The target was a transposase IS200-like domain-containing protein from bacteria.

Target sequence: MVMRRGDTESSHSQAPPPNSHSQARPGNAIKEAPPPNIYIFLYTMGRSRYQFLESQPHFLTCTVVNWIAIFSKPDLVEIVLNSLEFLQSQKRLALHSYVIMENHLHLIASAENLSKEIAAFKSFTARSIIDYLKENRAEFLLRQLKFYKQSHKISQEYQLWQEGSHPQAILNQQMFKQKLEYIHNNPVRRGYVDDPAHWRYSSYRNYVGIEGILAVDLIDV

Starting minibinder sequence: GLPKYSDEELDAMLGMARDKANYHAQSKDPDALELARLFNRIYILLVRYDDNGGTFTPEDEAEVLATMARTKEVDARLDAKEAAQ

Computed backbone of the complex, before any changes:
Amino acid sequence: MVMRRGDTESSHSQAPPPNSHSQARPGNAIKEAPPPNIYIFLYTMGRSRYQFLESQPHFLTCTVVNWIAIFSKPDLVEIVLNSLEFLQSQKRLALHSYVIMENHLHLIASAENLSKEIAAFKSFTARSIIDYLKENRAEFLLRQLKFYKQSHKISQEYQLWQEGSHPQAILNQQMFKQKLEYIHNNPVRRGYVDDPAHWRYSSYRNYVGIEGILAVDLIDV
Amino acid sequence: GLPKYSDEELDAMLGMARDKANYHAQSKDPDALELARLFNRIYILLVRYDDNGGTFTPEDEAEVLATMARTKEVDARLDAKEAAQ
Repeated sequence: MVMRRGDTESSHSQAPPPNSHSQARPGNAIKEAPPPNIYIFLYTMGRSRYQFLESQPHFLTCTVVNWIAIFSKPDLVEIVLNSLEFLQSQKRLALHSYVIMENHLHLIASAENLSKEIAAFKSFTARSIIDYLKENRAEFLLRQLKFYKQSHKISQEYQLWQEGSHPQAILNQQMFKQKLEYIHNNPVRRGYVDDPAHWRYSSYRNYVGIEGILAVDLIDV
Repeated sequence: GLPKYSDEELDAMLGMARDKANYHAQSKDPDALELARLFNRIYILLVRYDDNGGTFTPEDEAEVLATMARTKEVDARLDAKEAAQ
């Protein structure tokens, strides 16, 4: 059976379950069930069967707030590349494929705790990029990142990344091939290049046997 | 009632529902195929929740609760079948 309708960019995070909103219950005569919670249900139901999914490579998307083209600046792309390379060197993340576009990136990655590693990556790159913009007095971009910050993030002045990474587990080789093609052809579909090999910031070169900007952990296609 | 979910929680819920639906869609077992449809229905209702600004209509809330209950029942049936093999 070929999986076709898992074609959502919807995220998968291995974040801990949220705190449930339970209210005080009357006495001890009859124990009442806690209120239903969809997050807890999806996280806990059938866990032995679904734990396998957590170990699979995941397709992930990180998007800059309001699709601001922050990565048109090569120095900012370098911050992202260095962060990925650091995680690889620490054996915290296996990177199977990537593309960095002007306003978003896609990864196929795996890790012992992928949601934790992606959160760390987003936090570090956001801080580093914002520090770079401040040092270089990029006031227009800083105002944009401040303006598009979600209001509930009261402890921070700026926001680089949209919330979430839309993780999707790669369940089989056919799905991997489809996501890999999507990643590598992204710059062609967006009209930047005629050939995926001409986009510096992707793993296409690695998969055709040429040295890429980053090393990747190739998955046989 | 159901709680409000943060954007991060919703992101995770959509991913979990989609991944479980896709996992079961690969099976020939009728109970697994029903689970695929049930998880996909939860996914669709969560998309509508998100599209509606983080709220369920009363009809969608009732449906998601019923779907969760049916999912639990079918999952237990599939577990029992697999344990017998």

Every structure and every change in binding described here was predicted by computation, and none was measured.

The first variant combined Arg18→Ser in the binder's first helix with Lys72→Glu in its third. Arg18 had only grazed target Gln168, and Lys72 target Phe41. So altered, the binder was predicted to bind more readily, and it became the incumbent, the design on which further mutations were made. In a shifted pose, Ser18 packed on Gln168 and Glu72 on Phe41. Shedding long, positively charged side chains may have allowed a closer approach, though neither mutation could be credited alone.

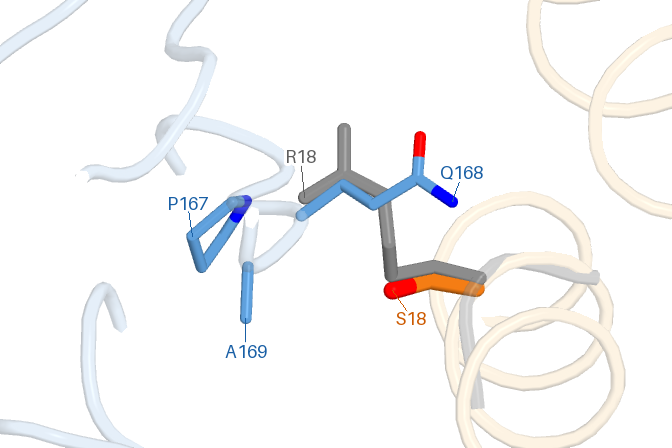
Arg18→Ser beside target Pro167, Gln168 and Ala169, with the old binder laid onto the new pose (old side chain gray, new one orange, target residues blue). Dashes in these pictures mark polar contacts in a single prediction; the text goes by what most predictions agree on, which may be fewer bonds.

Thr71→Ile changed a third-helix residue that rested on target Phe41. Introducing it was predicted to lower binding. Isoleucine kept that contact, but binder Asn22 lost a hydrogen bond to the backbone of target Ala169, and binder Phe39 left target Met45. The added hydrophobic bulk apparently brought no new partner.

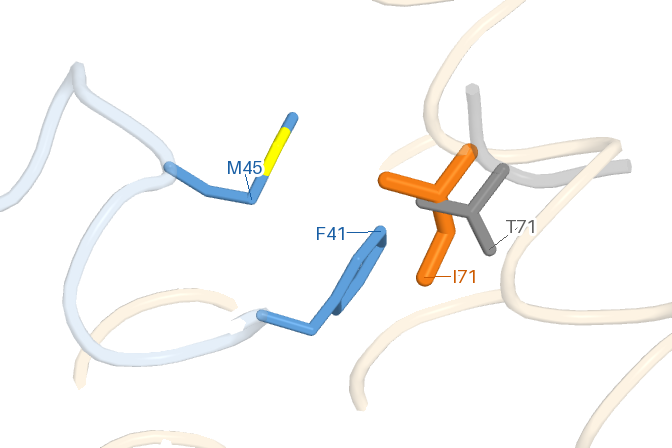
Thr71→Ile with target Phe41 and Met45.

Lys20→Phe replaced a first-helix lysine that packed on target Leu42 and Met45 and hydrogen-bonded to their backbones. Taken on its own, it appeared in the model to disfavor binding strongly. The ring extended the packing to target Gly46 and Tyr50 but could not make the hydrogen bonds, which in this setting may have been worth more.

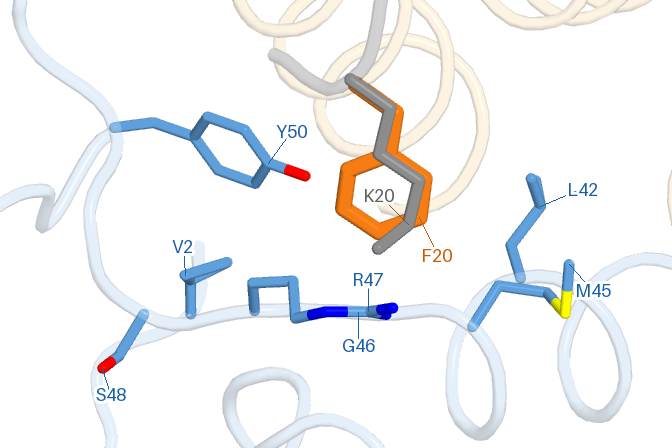
Lys20→Phe among target Leu42, Met45, Gly46 and Tyr50.

Asn22→Phe in the first helix came with Ile42→Leu in the second. Asn22 had bonded to the backbone of target Ala169 and touched target Leu171, while Ile42 lay against target Phe41. The resulting binder was expected to bind more readily and became the incumbent. Phe22 packed on target Gln168, Leu42 stayed on Phe41, and the pose shifted, giving binder Asp7 a salt bridge to target Lys153, though also placing it near target Glu163. The gain may have come from the ring's broad surface or from the repositioning as a whole.

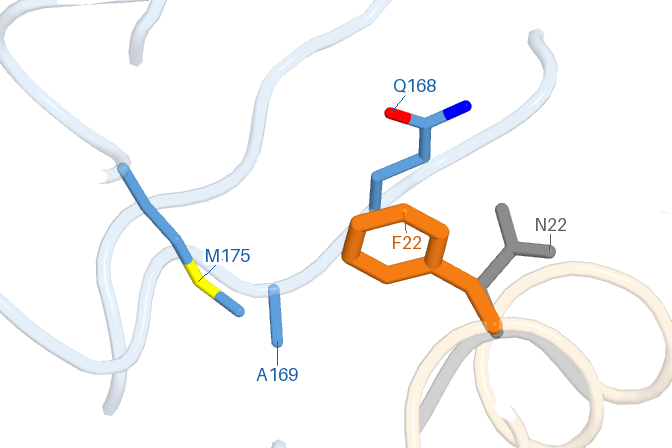
Asn22→Phe near target Gln168, Ala169 and Met175, with the old binder laid onto the new pose.

Lys20→Phe was then paired with Asp11→Glu, also in the first helix. Lys20 now bonded to the backbone of target Leu42 and packed on target Tyr50. Asp11 formed a salt bridge with target Lys122 and bonded to the backbone of target Gly164, close to the like charge of target Glu163. Introducing both was predicted to raise binding, and both were carried forward. Glu11 kept those interactions and added packing on Gly164, while Phe20 nestled among target His12, Leu42, Gly46, Tyr50 and Leu53. The phenylalanine that had been costly earlier perhaps suited the shifted pose, in which lysine had less hydrogen bonding to give up, although Glu11 could also have been responsible.

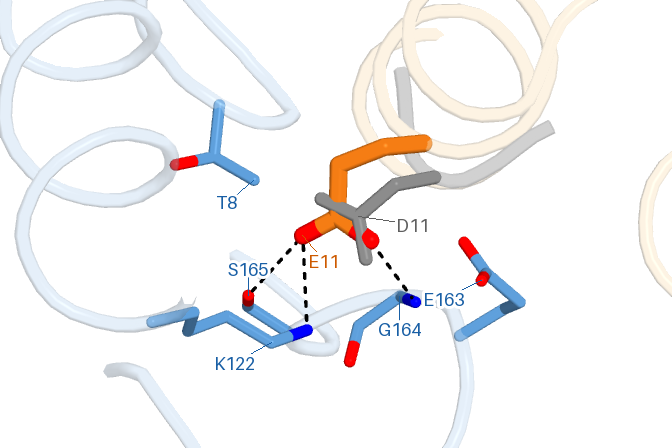
Asp11→Glu with target Lys122, Glu163 and Gly164.

The next variant carried Asp19→Thr and Met68→Ser. Asp19, in the first helix, hydrogen-bonded to target His58 and the backbone of target Ala169; Met68, in the third, packed on target Ile38 and Phe41. Together, the mutations appeared in the model to disfavor binding strongly. Thr19 merely rested on target Leu53, and Ser68 scarcely reached Phe41. A polar anchor and a hydrophobic one had gone at once, and either loss could have mattered.

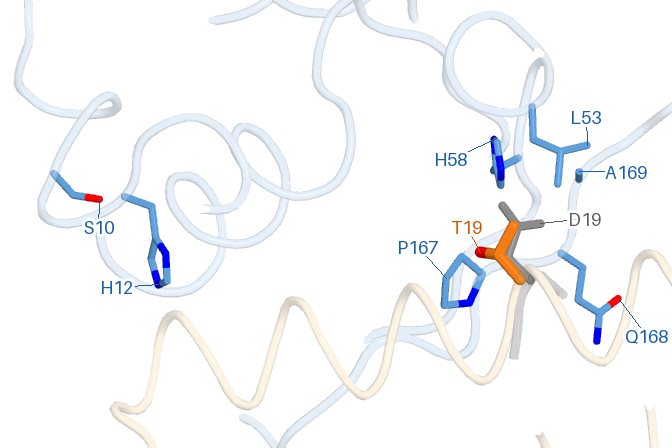
Asp19→Thr near target Leu53, His58 and Ala169.

His24→Asn was tried together with Thr71→Ile. His24, in the first helix, packed on and hydrogen-bonded to target Tyr50, and Thr71 now touched target Phe41 and Met45. The binder was predicted to bind about as before, so the incumbent stayed. Both replacements reproduced the old contacts, suggesting that an amide could stand in for the histidine and that isoleucine again offered no clear advantage.

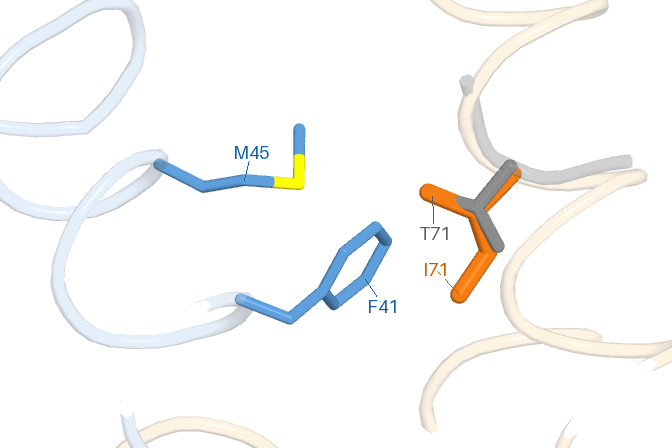
Thr71→Ile against target Phe41 and Met45.

Leu14→Ile and His24→Tyr altered first-helix residues that lay, respectively, on target Glu163 and Gly164 and on target Tyr50. Introducing them was predicted to lower binding sharply. No reliable bound arrangement emerged, so contacts could not explain the result. A β-branched residue in the helix or a larger ring against Tyr50 might have been at fault.

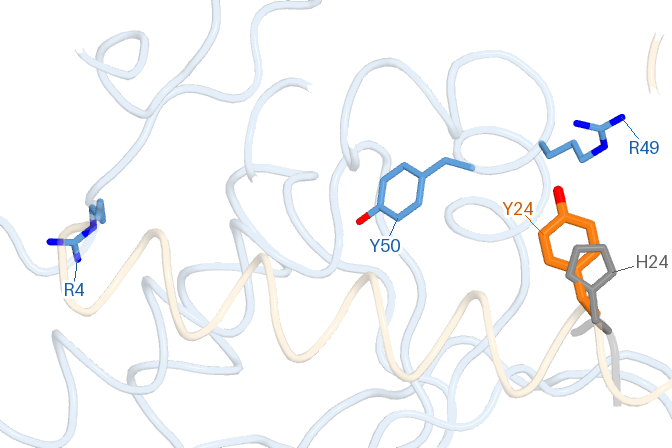
His24→Tyr near target Arg49 and Tyr50.

Tyr23→Gln was combined with Leu46→Ile. Tyr23 spread from the first helix across target Tyr50, Phe52, Leu53 and Leu171, whereas Leu46, in the second, only brushed target Ile38. As a pair, they appeared highly unfavorable to predicted binding. The pose moved, and Ile46 packed on Ile38. Gln23 bonded to the backbone of target Gln51 but retained only Tyr50 of the old patch, probably a poor exchange for an aromatic ring covering hydrophobic surface.

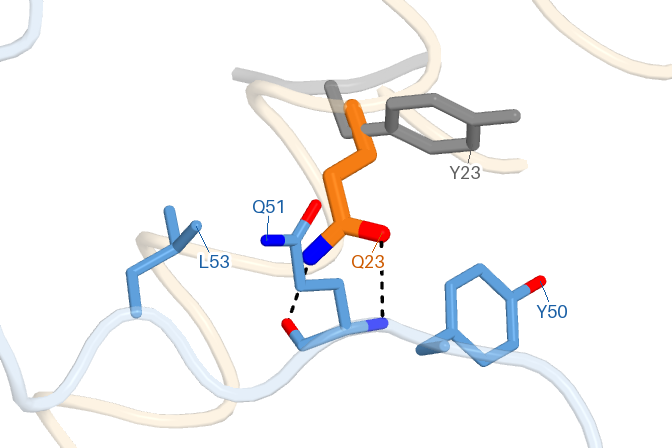
Tyr23→Gln with target Tyr50, Gln51 and Leu53, the old binder laid onto the new pose.

Phe22→Met replaced the ring lying on target Gln168. With this change, the binder was expected to bind far less readily. Methionine touched both Gln168 and target Met175, but binder Leu14 lost its packing on target Glu163, as did binder Ser18 on target His166. A rigid ring may have seated this stretch of helix better than a flexible chain.

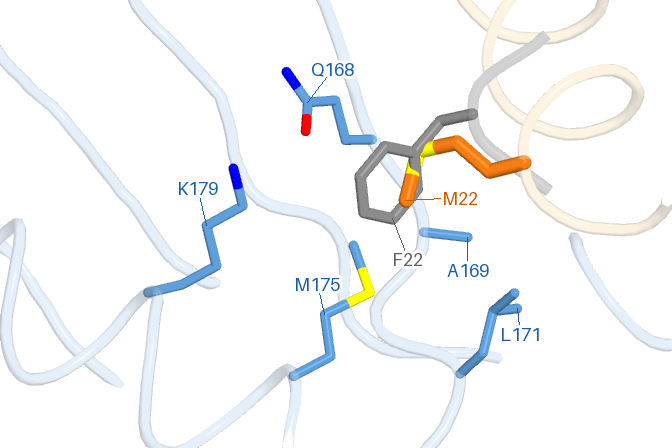
Phe22→Met near target Gln168 and Met175.

Glu9→Thr accompanied Asp50→Asn. Glu9, in the first helix, packed on target Tyr39; Asp50, in the second, packed on target Gln150 and hydrogen-bonded to target His152. Introducing the pair was predicted to weaken binding greatly. Thr9 still met Tyr39, but Asn50 made only glancing contacts, and binder Leu2 and Tyr5 lost packing in the target's Pro36 to Tyr39 stretch. His152 may have preferred a charged acceptor, though the shorter residue at position 9 could also have loosened the binder's N-terminal end.

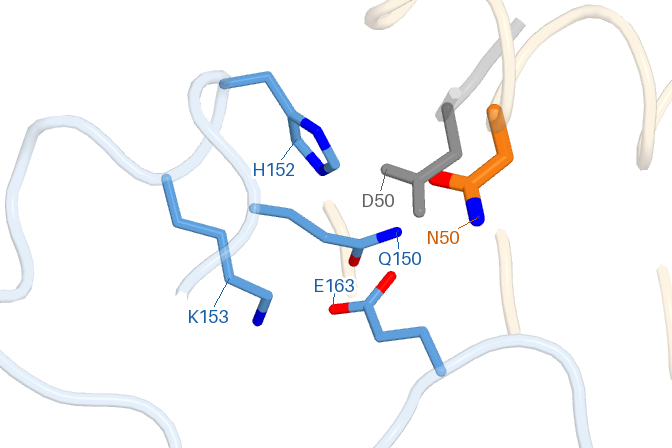
Asp50→Asn beside target Gln150 and His152.

Tyr23→Phe and His24→Leu changed the neighbors that met at target Tyr50, the first covering the adjoining hydrophobic patch and the second supplying a hydrogen bond. Taken together, they appeared in the model to disfavor binding strongly. Phe23 kept the tyrosine's packing partners, while Leu24 touched Tyr50 without bonding to it. Since Asn24 had kept that bond and been tolerated, its loss was the likelier cause, although the missing tyrosine hydroxyl could not be excluded.

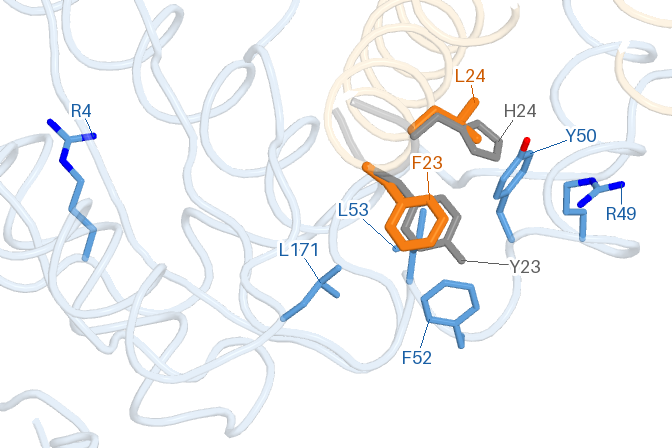
Tyr23→Phe and His24→Leu with target Tyr50, Phe52, Leu53 and Leu171.

Ser18→Arg restored the starting residue alongside Phe22→Ser. Ser18 had packed on target His166 and bonded to the backbone of target Pro167, and Phe22 had covered target Gln168. This binder was predicted to bind much less readily. Arg18 reached Gln168 and the backbone of His166, but Ser22 hardly touched the target, and binder Glu11 lost its salt bridge. The result was consistent with a preference for a small residue at 18 and a ring at 22, without separating the two.

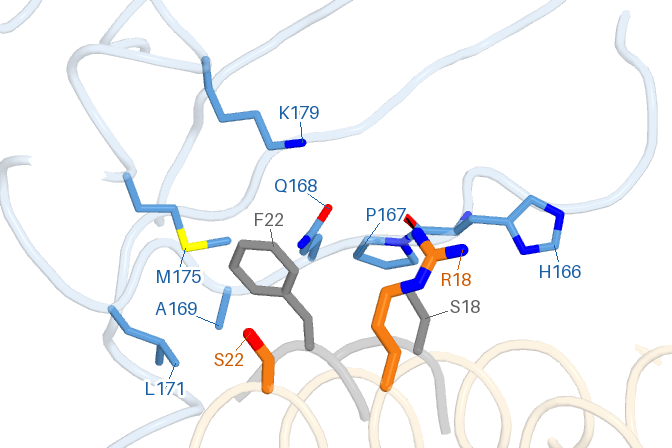
Ser18→Arg and Phe22→Ser along target His166, Pro167 and Gln168.

Asp19→Thr was next tested alone, at the residue that bonded to target His58 and Ala169. Introducing it was predicted to lower binding steeply. Threonine exchanged those bonds for one to the backbone of target Pro167, suggesting that its short, branched side chain could not bridge the same partners. The substitution was thus damaging even with binder Met68 intact.

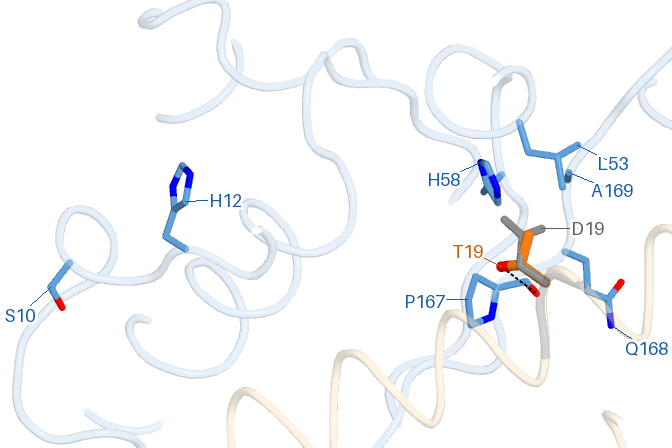
Asp19→Thr with target His58, Pro167 and Ala169.

Asp19→Asn changed the same anchor, in company with Gly53→His at a binder loop position that skimmed target Ser151 and His152. The combination appeared neutral for predicted binding and was not retained. Asn19 preserved the bonds to target His58 and Ala169, and His53 bonded to Ser151, while binder Ser18 lost its contacts. Hydrogen-bond geometry seemed to matter more than charge at position 19, unless His53 concealed a cost.

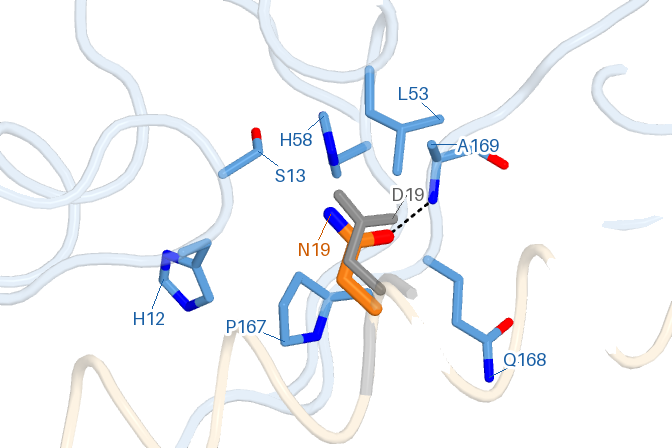
Asp19→Asn with target His58, Pro167 and Ala169.

Phe20→Trp and Asp75→Glu each enlarged a side chain. Phe20 occupied the site lined by target His12, Leu42, Gly46, Tyr50 and Leu53; Asp75, in the third helix, touched target Met45 and held target Arg49 by a salt bridge and a backbone hydrogen bond. The enlarged binder was expected to bind far less readily. Trp20 bonded to the Leu42 backbone but lost packing on His12, Leu42 and Leu53, and Glu75 kept the salt bridge without the backbone bond. Either may have been too large for its place.

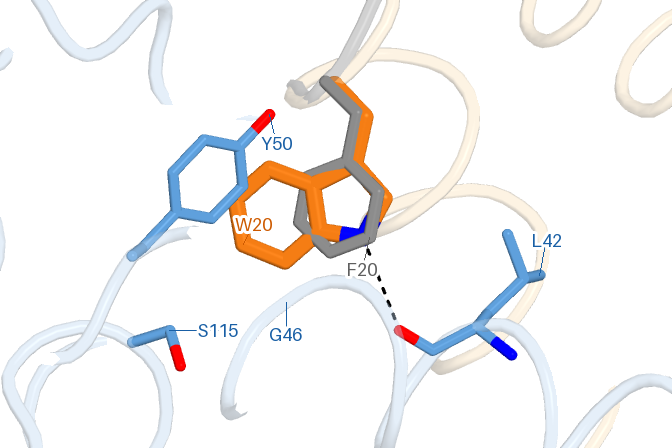
Phe20→Trp near target Leu42, Gly46 and Tyr50, with the old binder laid onto the new pose.

Binder Leu42→Phe was paired with Glu82→Ala. The leucine packed on target Phe41, and Glu82, late in the third helix, formed a salt bridge with target Arg49. Introducing both was predicted to leave binding essentially intact, and the incumbent stood. Phe42 gained target Ile38 as binder Leu2, Tyr5 and Met68 lost it, apparently just redistributing the packing. Ala82 made no lasting contact, but binder Asp75 and Asp79 may have sufficed for Arg49.

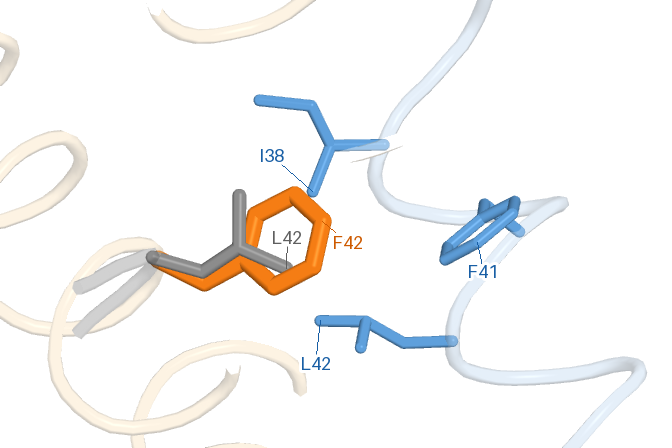
Binder Leu42→Phe with target Ile38, Phe41 and Leu42.

Glu11→Asn removed the charge from a residue that paired with target Lys122, lay near target Glu163, and packed on and bonded to target Gly164. Taken on its own, it appeared in the model to favor binding, and the variant became the incumbent. Asn11 kept the bond to the Gly164 backbone, and binder Asp19 gained packing on target Leu53. Relief from repulsion by Glu163 probably outweighed the lost salt bridge.

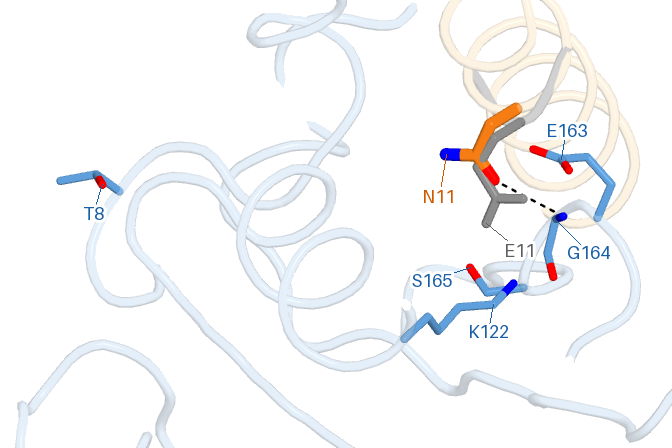
Glu11→Asn with target Lys122, Glu163 and Gly164.

This variant was the best overall, with a confidently modelled interface and predicted binding far above that of the starting design. It carried Asp11→Asn, Arg18→Ser, Lys20→Phe, Asn22→Phe, Ile42→Leu and Lys72→Glu.

Final sequence: GLPKYSDEELNAMLGMASDFAFYHAQSKDPDALELARLFNRLYILLVRYDDNGGTFTPEDEAEVLATMARTEEVDARLDAKEAAQ

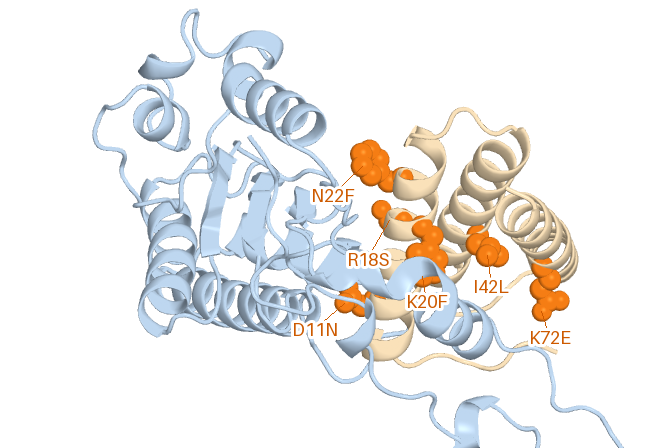
The final complex, with the target pale blue, the binder pale orange and side chains that differ from the start as orange spheres.

The predictions favored a first helix that combined precise hydrogen bonds with aromatic packing. The clearest preferences were for neutral asparagine at binder position 11, beside target Glu163; aspartate, or probably asparagine, at 19, reaching target His58 and Ala169; and phenylalanine at 22, over target Gln168. Paired mutations pointed less firmly to a small residue at 18, an aromatic at 23 on the target's Tyr50, Phe52 and Leu53 patch, and a compact hydrogen-bonding residue at 24 for Tyr50. Phenylalanine served at 20 only after other changes. Beyond that helix, the favored design kept Asp50 at target His152, Met68 on target Ile38 and Phe41, and acidic residues around target Arg49.

The predictions argued against threonine at binder position 19 and methionine at 22, and gave no reason for isoleucine at 71. More tentatively, they disfavored tryptophan at 20, loss of the ring at 23, and leucine or tyrosine at 24.